The target is a cupin type-2 domain-containing protein from Actinomycetes.

Target sequence: MEALPDALVVPPGEAAMTSLSDGAFELLADGGAVSASRLTLDTGVDGAPPHHHKRSHEVFYILGGTMLFRLGNTLTTLGKGGFVIIPPGLPHVFGAAEGEVADVYVVLSPGLERFGYFERLAAISRGEAEFESLIPQQDLYDVHFEDIPDWRVAP

Starting binder sequence: RLLEATPAIERAAARAYAAQLRRRGVRPAPPRVVEYRRATVDGWTVRKFRVRDADGLSALLINLERREDAPPDRPSPRTNWFLYFLDPSKLRR

The predicted pose of the binder on its target:
């Protein structure tokens, strides 16, 4: 007789957190079928370097504020209630819109080693790790950096 | 002396710093920008700058560039810039 699988339950205030210098990740679920986190960004702050995934879909749901996304060659802004799903292979980058904060729920499926990536990015933002340390880890985290200069400016 | 920064790259860094502050609703003060570290890993060049501005803010500015397609020692006309504040309490007012 097989036991039933367990649900993951994270009550309010019990999520692990890692601080950015200008925001925070609440780390909700790691590994397996999904990773899930909540990202808060201070006014006008960039969320992540430009990148794509080879394996995961990435889902954003806007909980508050306003996000600016670059999705391939398209710029779009989304406020509270906005939804984005980004398929593997699509270059993307995002941040809080100019003059705005952002509060977003982020899911990647499959989840892979995503908390390790988020924790390293946070440490880099605090000057506690070197950005170049992520470059050899792109396959591990399934975060493949893109060179998209001036991403906030329409192509 | 591990790295010689040109006036062009430091001017680009100063502009990136100012743009980042404006997006955050902060009026930029003139910055002093010094490149202190450069690494090339798997075709990426990462440059790191210490920033201190006239208002006393101190920050780390990171530049990412795909170097395989660009001349060494020259900044691209457009580059990816990431700004992190080493003392974020001074930014919040």
């Amino acid at each position: 007789m097989e036991a039933l699988p367990d649900a993951l339950v994270v009550p309010p205030g019990e999520a692990a957190m890692t601080s950015l210098s200008d925001g925070a990740f609440e780390l909700l679920a790691d590994g397996g079928a999904v990773s899930a986190s909540r990202l808060t960004l201070d006014t006008g702050v960039d969320g992540a370097p430009p990148h794509h995934h080879k394996r995961s879909h990435e889902v954003f749901y806007i909980l508050g504020g306003t996000m600016l996304f670059r999705l391939g060659n398209t710029l779009t802004t989304l406020g509270k209630g906005g939804f984005v799903i980004i398929p593997p292979g699509l270059p993307h980058v995002f941040g809080a819109a100019e003059g705005e904060v952002a509060d977003v729920y982020v899911v990647l499926s499959p989840g892979l080693e995503r908390f390790g990536y988020f924790e390293r990015l946070a440490a880099i933002s605090r000057g506690e790790a070197e950005f170049e340390s992520l470059i050899p880890q792109q396959d591990l985290y399934d975060v493949h950096f893109e060179d998209i200069p001036d991403w906030r400016v329409a192509p | 002396r591990l790295l010689e920064a040109t006036p062009a790259i430091e001017r680009a860094a100063a502009r990136a710093y100012a743009a980042q502050l404006r997006r955050r609703g902060v009026r930029p003060a003139p910055p002093r920008v010094v490149e202190y570290r450069r690494a090339t890993v798997d075709g990426w060049t990462v440059r790191k700058f210490r920033v201190r501005d006239a208002d006393g803010l101190s920050a780390l500015l990171i530049n990412l560039e795909r170097r395989e397609d660009a001349p060494p020692d020259r900044p691209s006309p457009r580059t990816n810039w990431f700004l992190y504040f080493l003392d974020p309490s001074k930014l919040r007012r």

All structures and binding effects here are computed predictions, and experiments might show something different.

## Candidate 1: A39K/W44D

In the starting binder, Ala39 on strand 1 rests against target Glu132, while Trp44 on strand 2 spans target Ile135, Phe145, Glu146 and Asp147. The sequence containing A39K/W44D is predicted to bind far more loosely, and the start remains the current lead. No reliable binding pose emerges. Aspartate plausibly sacrifices hydrophobic contact and repels the acidic target loop, although Lys39 may also contribute.

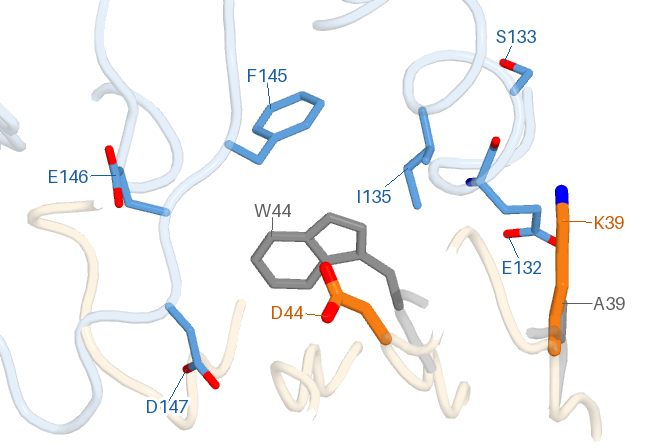
W44D and A39K overlaid on the earlier pose near target Glu132, Ile135 and Phe145, with old side chains gray, new ones orange and target residues blue. Only one of the repeated predictions is pictured each time, with dashes for its possible hydrogen bonds; only those that persist from model to model count as bonds in the text.

## Candidate 2: N80H/F85N

On binder strand 4, Asn80 hydrogen-bonds to target Asp147, and Phe85 grazes target Ser21 and Asp22. This variant, set against the current lead, is predicted to be a roughly equivalent binder and is not retained. His80 meets target Pro50, while Asn85 contacts target Arg126 and makes backbone hydrogen bonds to Ser21 and Ser125. Losses elsewhere, including binder Arg66's hydrogen bond to target Asp147, may offset these gains.

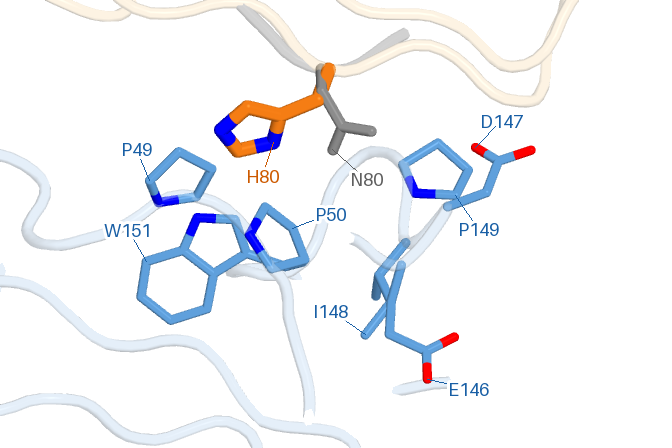
N80H beside target Pro50 and Asp147.

## Candidate 3: R37K/W44Y

Binder Arg37 forms salt bridges with target Glu130 and Glu132, and Trp44 covers the target patch around Ile135 and Phe145. When R37K/W44Y is introduced into the current lead, predicted binding declines sharply. The complex cannot be modelled reliably. Both substitutions are conservative, suggesting that arginine's reach, tryptophan's broad ring or both matter beyond charge and aromaticity.

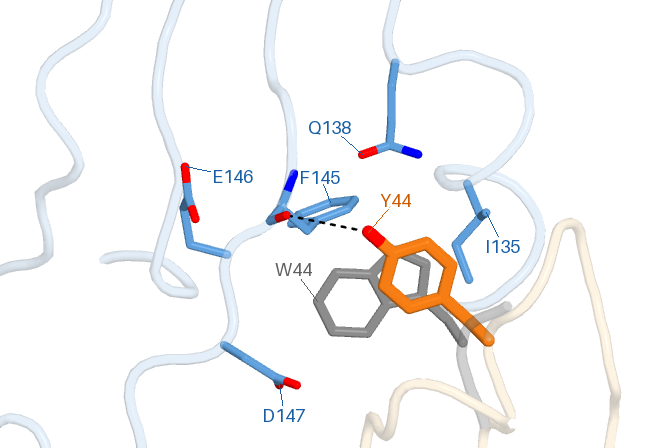
W44Y near target Ile135, Gln138 and Phe145.

## Candidate 4: L83K/F85L

Binder Leu83 and Phe85 both brush target Asp22, with Phe85 also skimming Ser21. The prediction flags L83K/F85L for an affinity gain, and it becomes the current lead. Lys83 hydrogen-bonds to the backbone of target Asp46, and Leu85 settles against target Ser125 and Arg126. Firmer contacts along strand 4 may explain the gain, but neither substitution is tested alone.

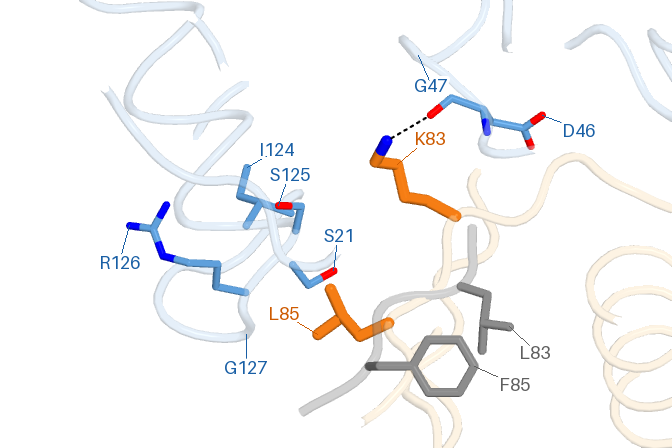
F85L and L83K with target Asp46, Ser125 and Arg126.

## Candidate 5: W44L/W81G/K83F

Binder Trp44 covers its usual patch, Trp81 lies against target Pro49 and Pro50, and Lys83 bonds to the backbone of target Asp46. The sequence containing W44L/W81G/K83F is predicted to bind more loosely. Leu44 still reaches target Ile135 and Phe145 but misses Glu146 and Asp147, while Gly81 and Phe83 make no lasting target contact. The reduced contact at all three positions is a likely cause.

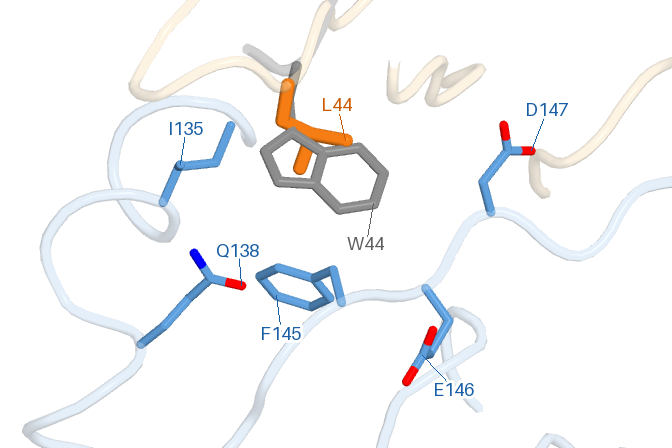
W44L near target Ile135, Phe145 and Asp147.

## Candidate 6: A13V/F82M

Binder Ala13 in helix 1 has no stable target contact, and Phe82 on strand 4 only skims target Asp46. Set against the current lead, this variant is a stronger predicted binder and replaces it. Met82 fits against target Pro49 and Phe131, perhaps because its flexible chain reaches nonpolar surface that a rigid ring cannot. Val13 stays off the interface but could help indirectly.

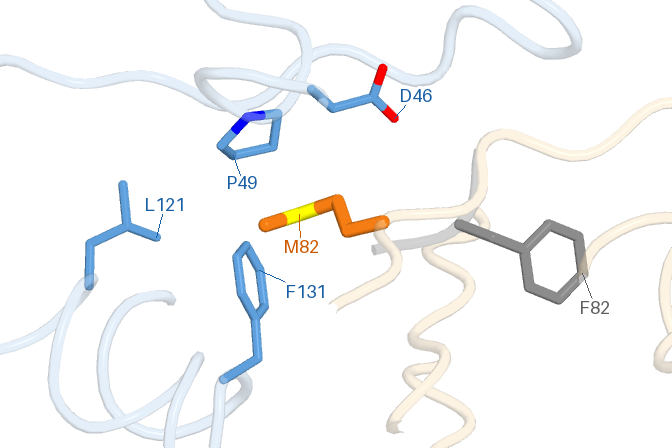
F82M among target Asp46, Pro49, Leu121 and Phe131.

## Candidate 7: R37Y/A39R/Y84S

Binder Arg37 pairs with target Glu130 and Glu132, Ala39 adjoins the latter, and Tyr84 rests on target Ser125. When these substitutions enter the current lead, predicted binding declines steeply. Tyr37 and Arg39 both contact target Glu132, but neither forms a salt bridge. Ser84 makes only marginal contacts, and binder Met82 leaves target Phe131. Lost charge pairing and looser packing could both contribute.

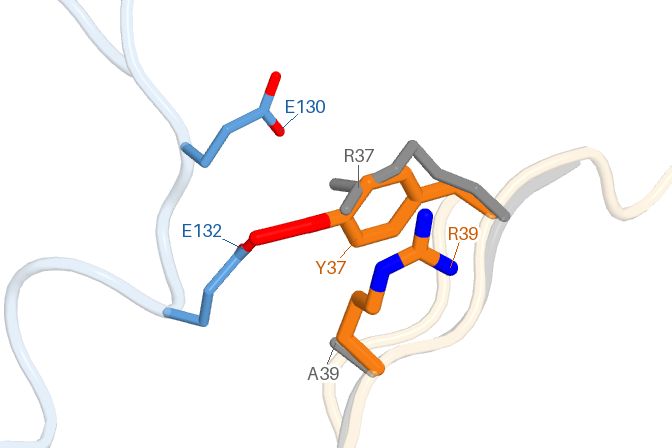
R37Y and A39R facing target Glu130 and Glu132.

## Candidate 8: A39R/K48N/N80K

Binder Ala39 touches target Glu132, Lys48 forms a salt bridge with target Glu130, and Asn80 sits loosely by target Pro50 and the Glu146–Pro149 stretch. The sequence containing A39R/K48N/N80K is expected to bind more loosely. Asn48 offers only a hydrogen bond to target Glu130, while Arg39 and Lys80 gain no salt bridge. Added positive charge apparently cannot replace a well-placed ion pair.

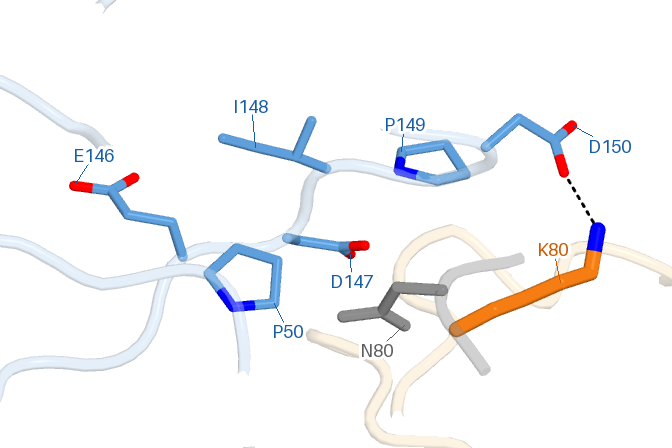
N80K near target Pro50, Ile148 and Pro149.

## Candidate 9: D42F/V46H

Binder loop residue Asp42 touches target Ile135, and Val46 on strand 2 sits against target Phe131 and Glu132. Compared with the current lead, this variant is a far weaker predicted binder. Phe42 adds contact with target Pro136, and His46 hydrogen-bonds to target Glu132, while binder Arg37 and Val41 lose some packing. These contacts do not explain so large a loss, though polar histidine may fit poorly beside target Phe131.

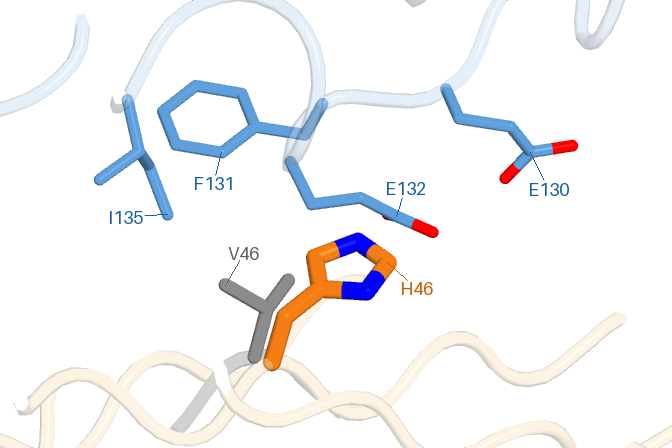
V46H against target Phe131 and Glu132.

## Candidate 10: N80H/L85N

Binder Asn80 lightly touches target Pro50 and the Asp147 loop, and the Leu85 backbone now hydrogen-bonds to target Ser21. When N80H/L85N is introduced, predicted binding declines. His80 contacts target Pro50 and Asp147 and bonds to the Glu146 backbone, but Asn85 loses the Ser21 bond. The same pair made little difference in candidate 2, where it displaced Phe85, so giving up leucine may be the cost here.

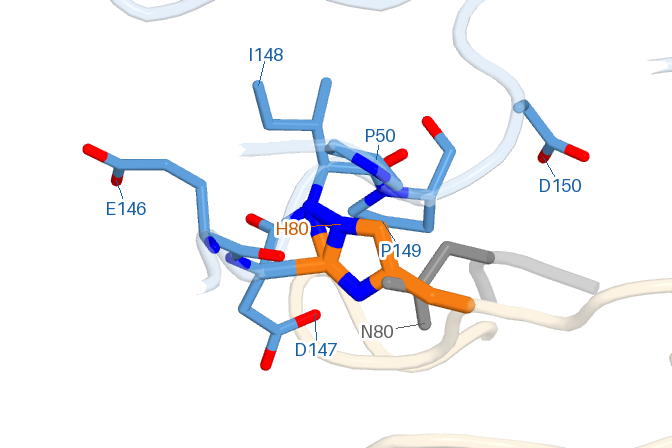
N80H with target Pro50, Glu146 and Asp147.

## Candidate 11: K48Y/R78Y/P88S

Binder Lys48 pairs with target Glu130, while loop residues Arg78 and Pro88 lean on target Pro149 and Asp22, respectively. K48Y/R78Y/P88S is flagged for a predicted affinity loss. Tyr48 hydrogen-bonds to target Glu130, Glu132 and the Phe131 backbone, but Tyr78 and Ser88 disengage. The new bonds seem insufficient to repay the missing salt bridge and loop contacts.

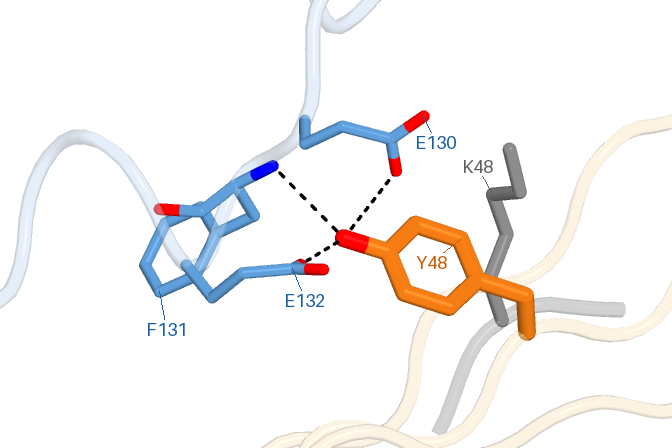
K48Y beside target Glu130, Phe131 and Glu132.

## Candidate 12: W44E/L85Y

Binder Trp44 bridges target Ile135 and the Phe145–Asp147 stretch, and Leu85 bonds through its backbone to target Ser21. The sequence containing W44E/L85Y is predicted to bind far more loosely. Its placement on the target is uncertain. As in candidate 1, a carboxylate probably suits this hydrophobic, acid-edged patch poorly, although Tyr85 may share responsibility.

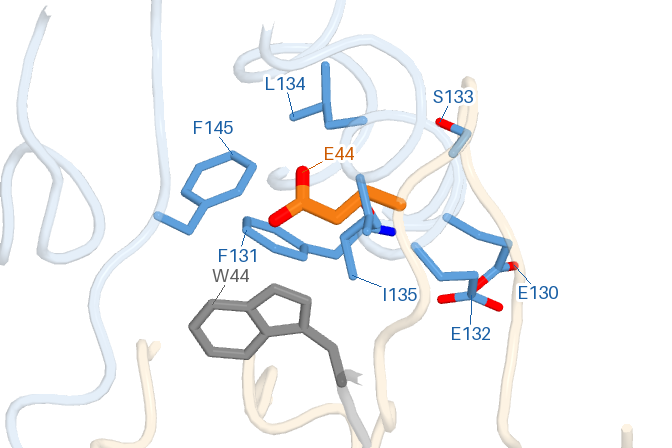
W44E overlaid on the earlier pose near target Glu132, Ile135 and Phe145.

## Candidate 13: Q20N/A39E/Y84R

Binder Gln20 in helix 1 grazes target Gly44 and Val45, while Ala39 and Tyr84 contact target Glu132 and Ser125, respectively. Against the current lead, this variant is computed to be a much weaker binder. No dependable pose is available to explain why, but repulsion between binder Glu39 and target Glu132 is plausible, as is the loss of tyrosine packing.

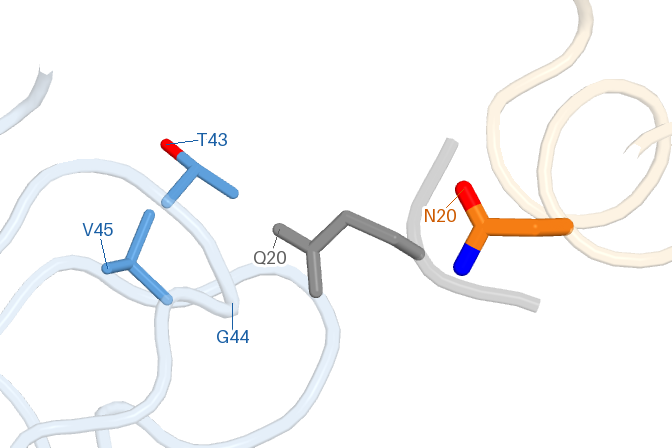
Q20N overlaid on the earlier pose near target Thr43, Gly44 and Val45.

## Candidate 14: W44Y/M82W/Y84V

Binder Trp44 occupies the patch around target Ile135, Met82 contacts target Pro49 and Phe131, and Tyr84 meets target Ser125. With W44Y/M82W/Y84V in the current lead, modelled binding declines. Tyr44 keeps the hydrophobic contacts and hydrogen-bonds to target Gln138 and the Phe145 backbone. However, Trp82 and Val84 scarcely reach the target, and binder Arg37 loses its salt bridges, which together may outweigh those bonds.

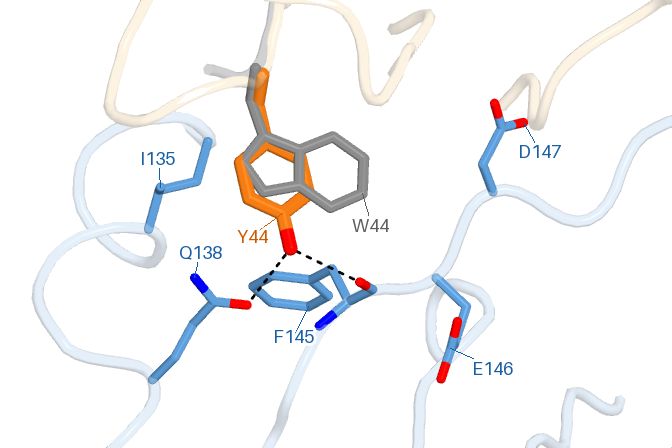
W44Y with target Ile135, Gln138 and Phe145.

## Candidate 15: D42G/N63G/K83L

Binder Asp42 touches target Ile135, Asn63 on strand 3 has no persistent target contact, and Lys83 now only brushes target Asp22 and Asp46. The prediction flags D42G/N63G/K83L for an affinity gain, making it the current lead. None of the new residues holds a target contact, but binder Leu64 gains packing with target Phe145, and Arg78 bonds to the backbone of target Asp147. The benefit appears indirect, perhaps from added backbone freedom or one less negative charge near an acidic surface.

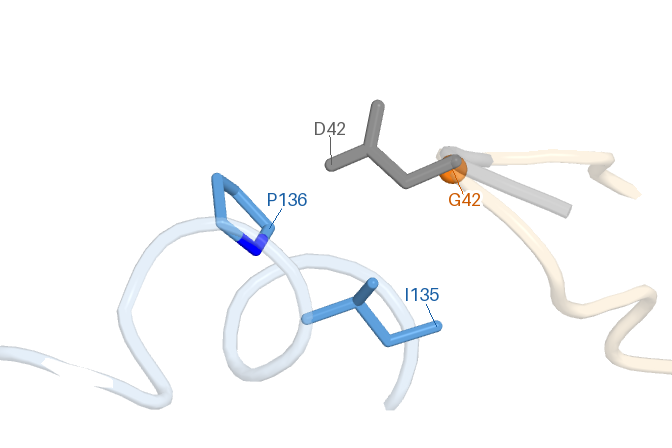
D42G near target Ile135 and Pro136.

## Resulting design and target preferences

Candidate 15 is the best overall, with far stronger predicted binding than the start. It carries A13V/D42G/N63G/F82M/F85L, position 83 having returned to leucine.

Final binder sequence: RLLEATPAIERAVARAYAAQLRRRGVRPAPPRVVEYRRATVGGWTVRKFRVRDADGLSALLIGLERREDAPPDRPSPRTNWMLYLLDPSKLRR

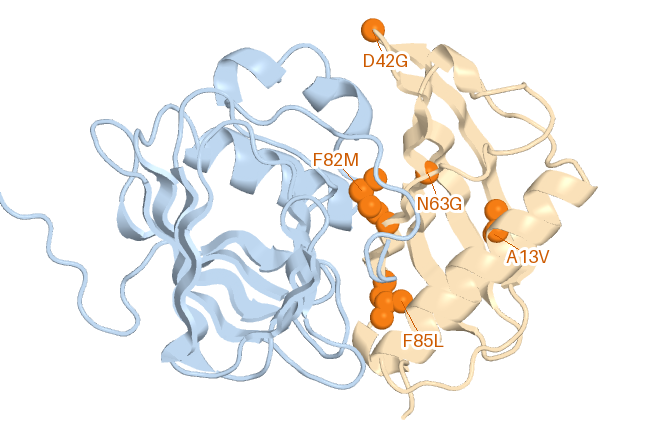
The final complex, with the target pale blue, the binder pale orange and side chains that differ from the start as orange spheres.

The predictions favor a hydrophobic sheet face over target Phe131, Ile135 and Phe145. The binder supplies it through the broad ring of Trp44 and the aliphatic Val41, Val46, Ile62 and Leu64. On strand 4, they favor flexible Met82 against target Pro49 and Phe131, aromatic Tyr84 on target Ser125, and leucine at 85, whose backbone bonds to target Ser21.

Around this core, the favored design pairs basic residues with target acids: binder Arg24 with Asp22, Lys48 with Glu130 and Arg78 with Asp147. It also retains Arg37 and small residues at 39 and 42, while binder Gln20 bonds to target Asp46 and binder Arg23 lies along target Glu98 and Gly99.

The predictions disfavor replacing binder Trp44, especially with an acid, placing charged residues at 39, removing the charge at 48, or giving up the ring at 84. Histidine at 46 and tryptophan at 82 also appear only in weaker predicted binders. Because every candidate combines substitutions, each of these single-position preferences remains an inference.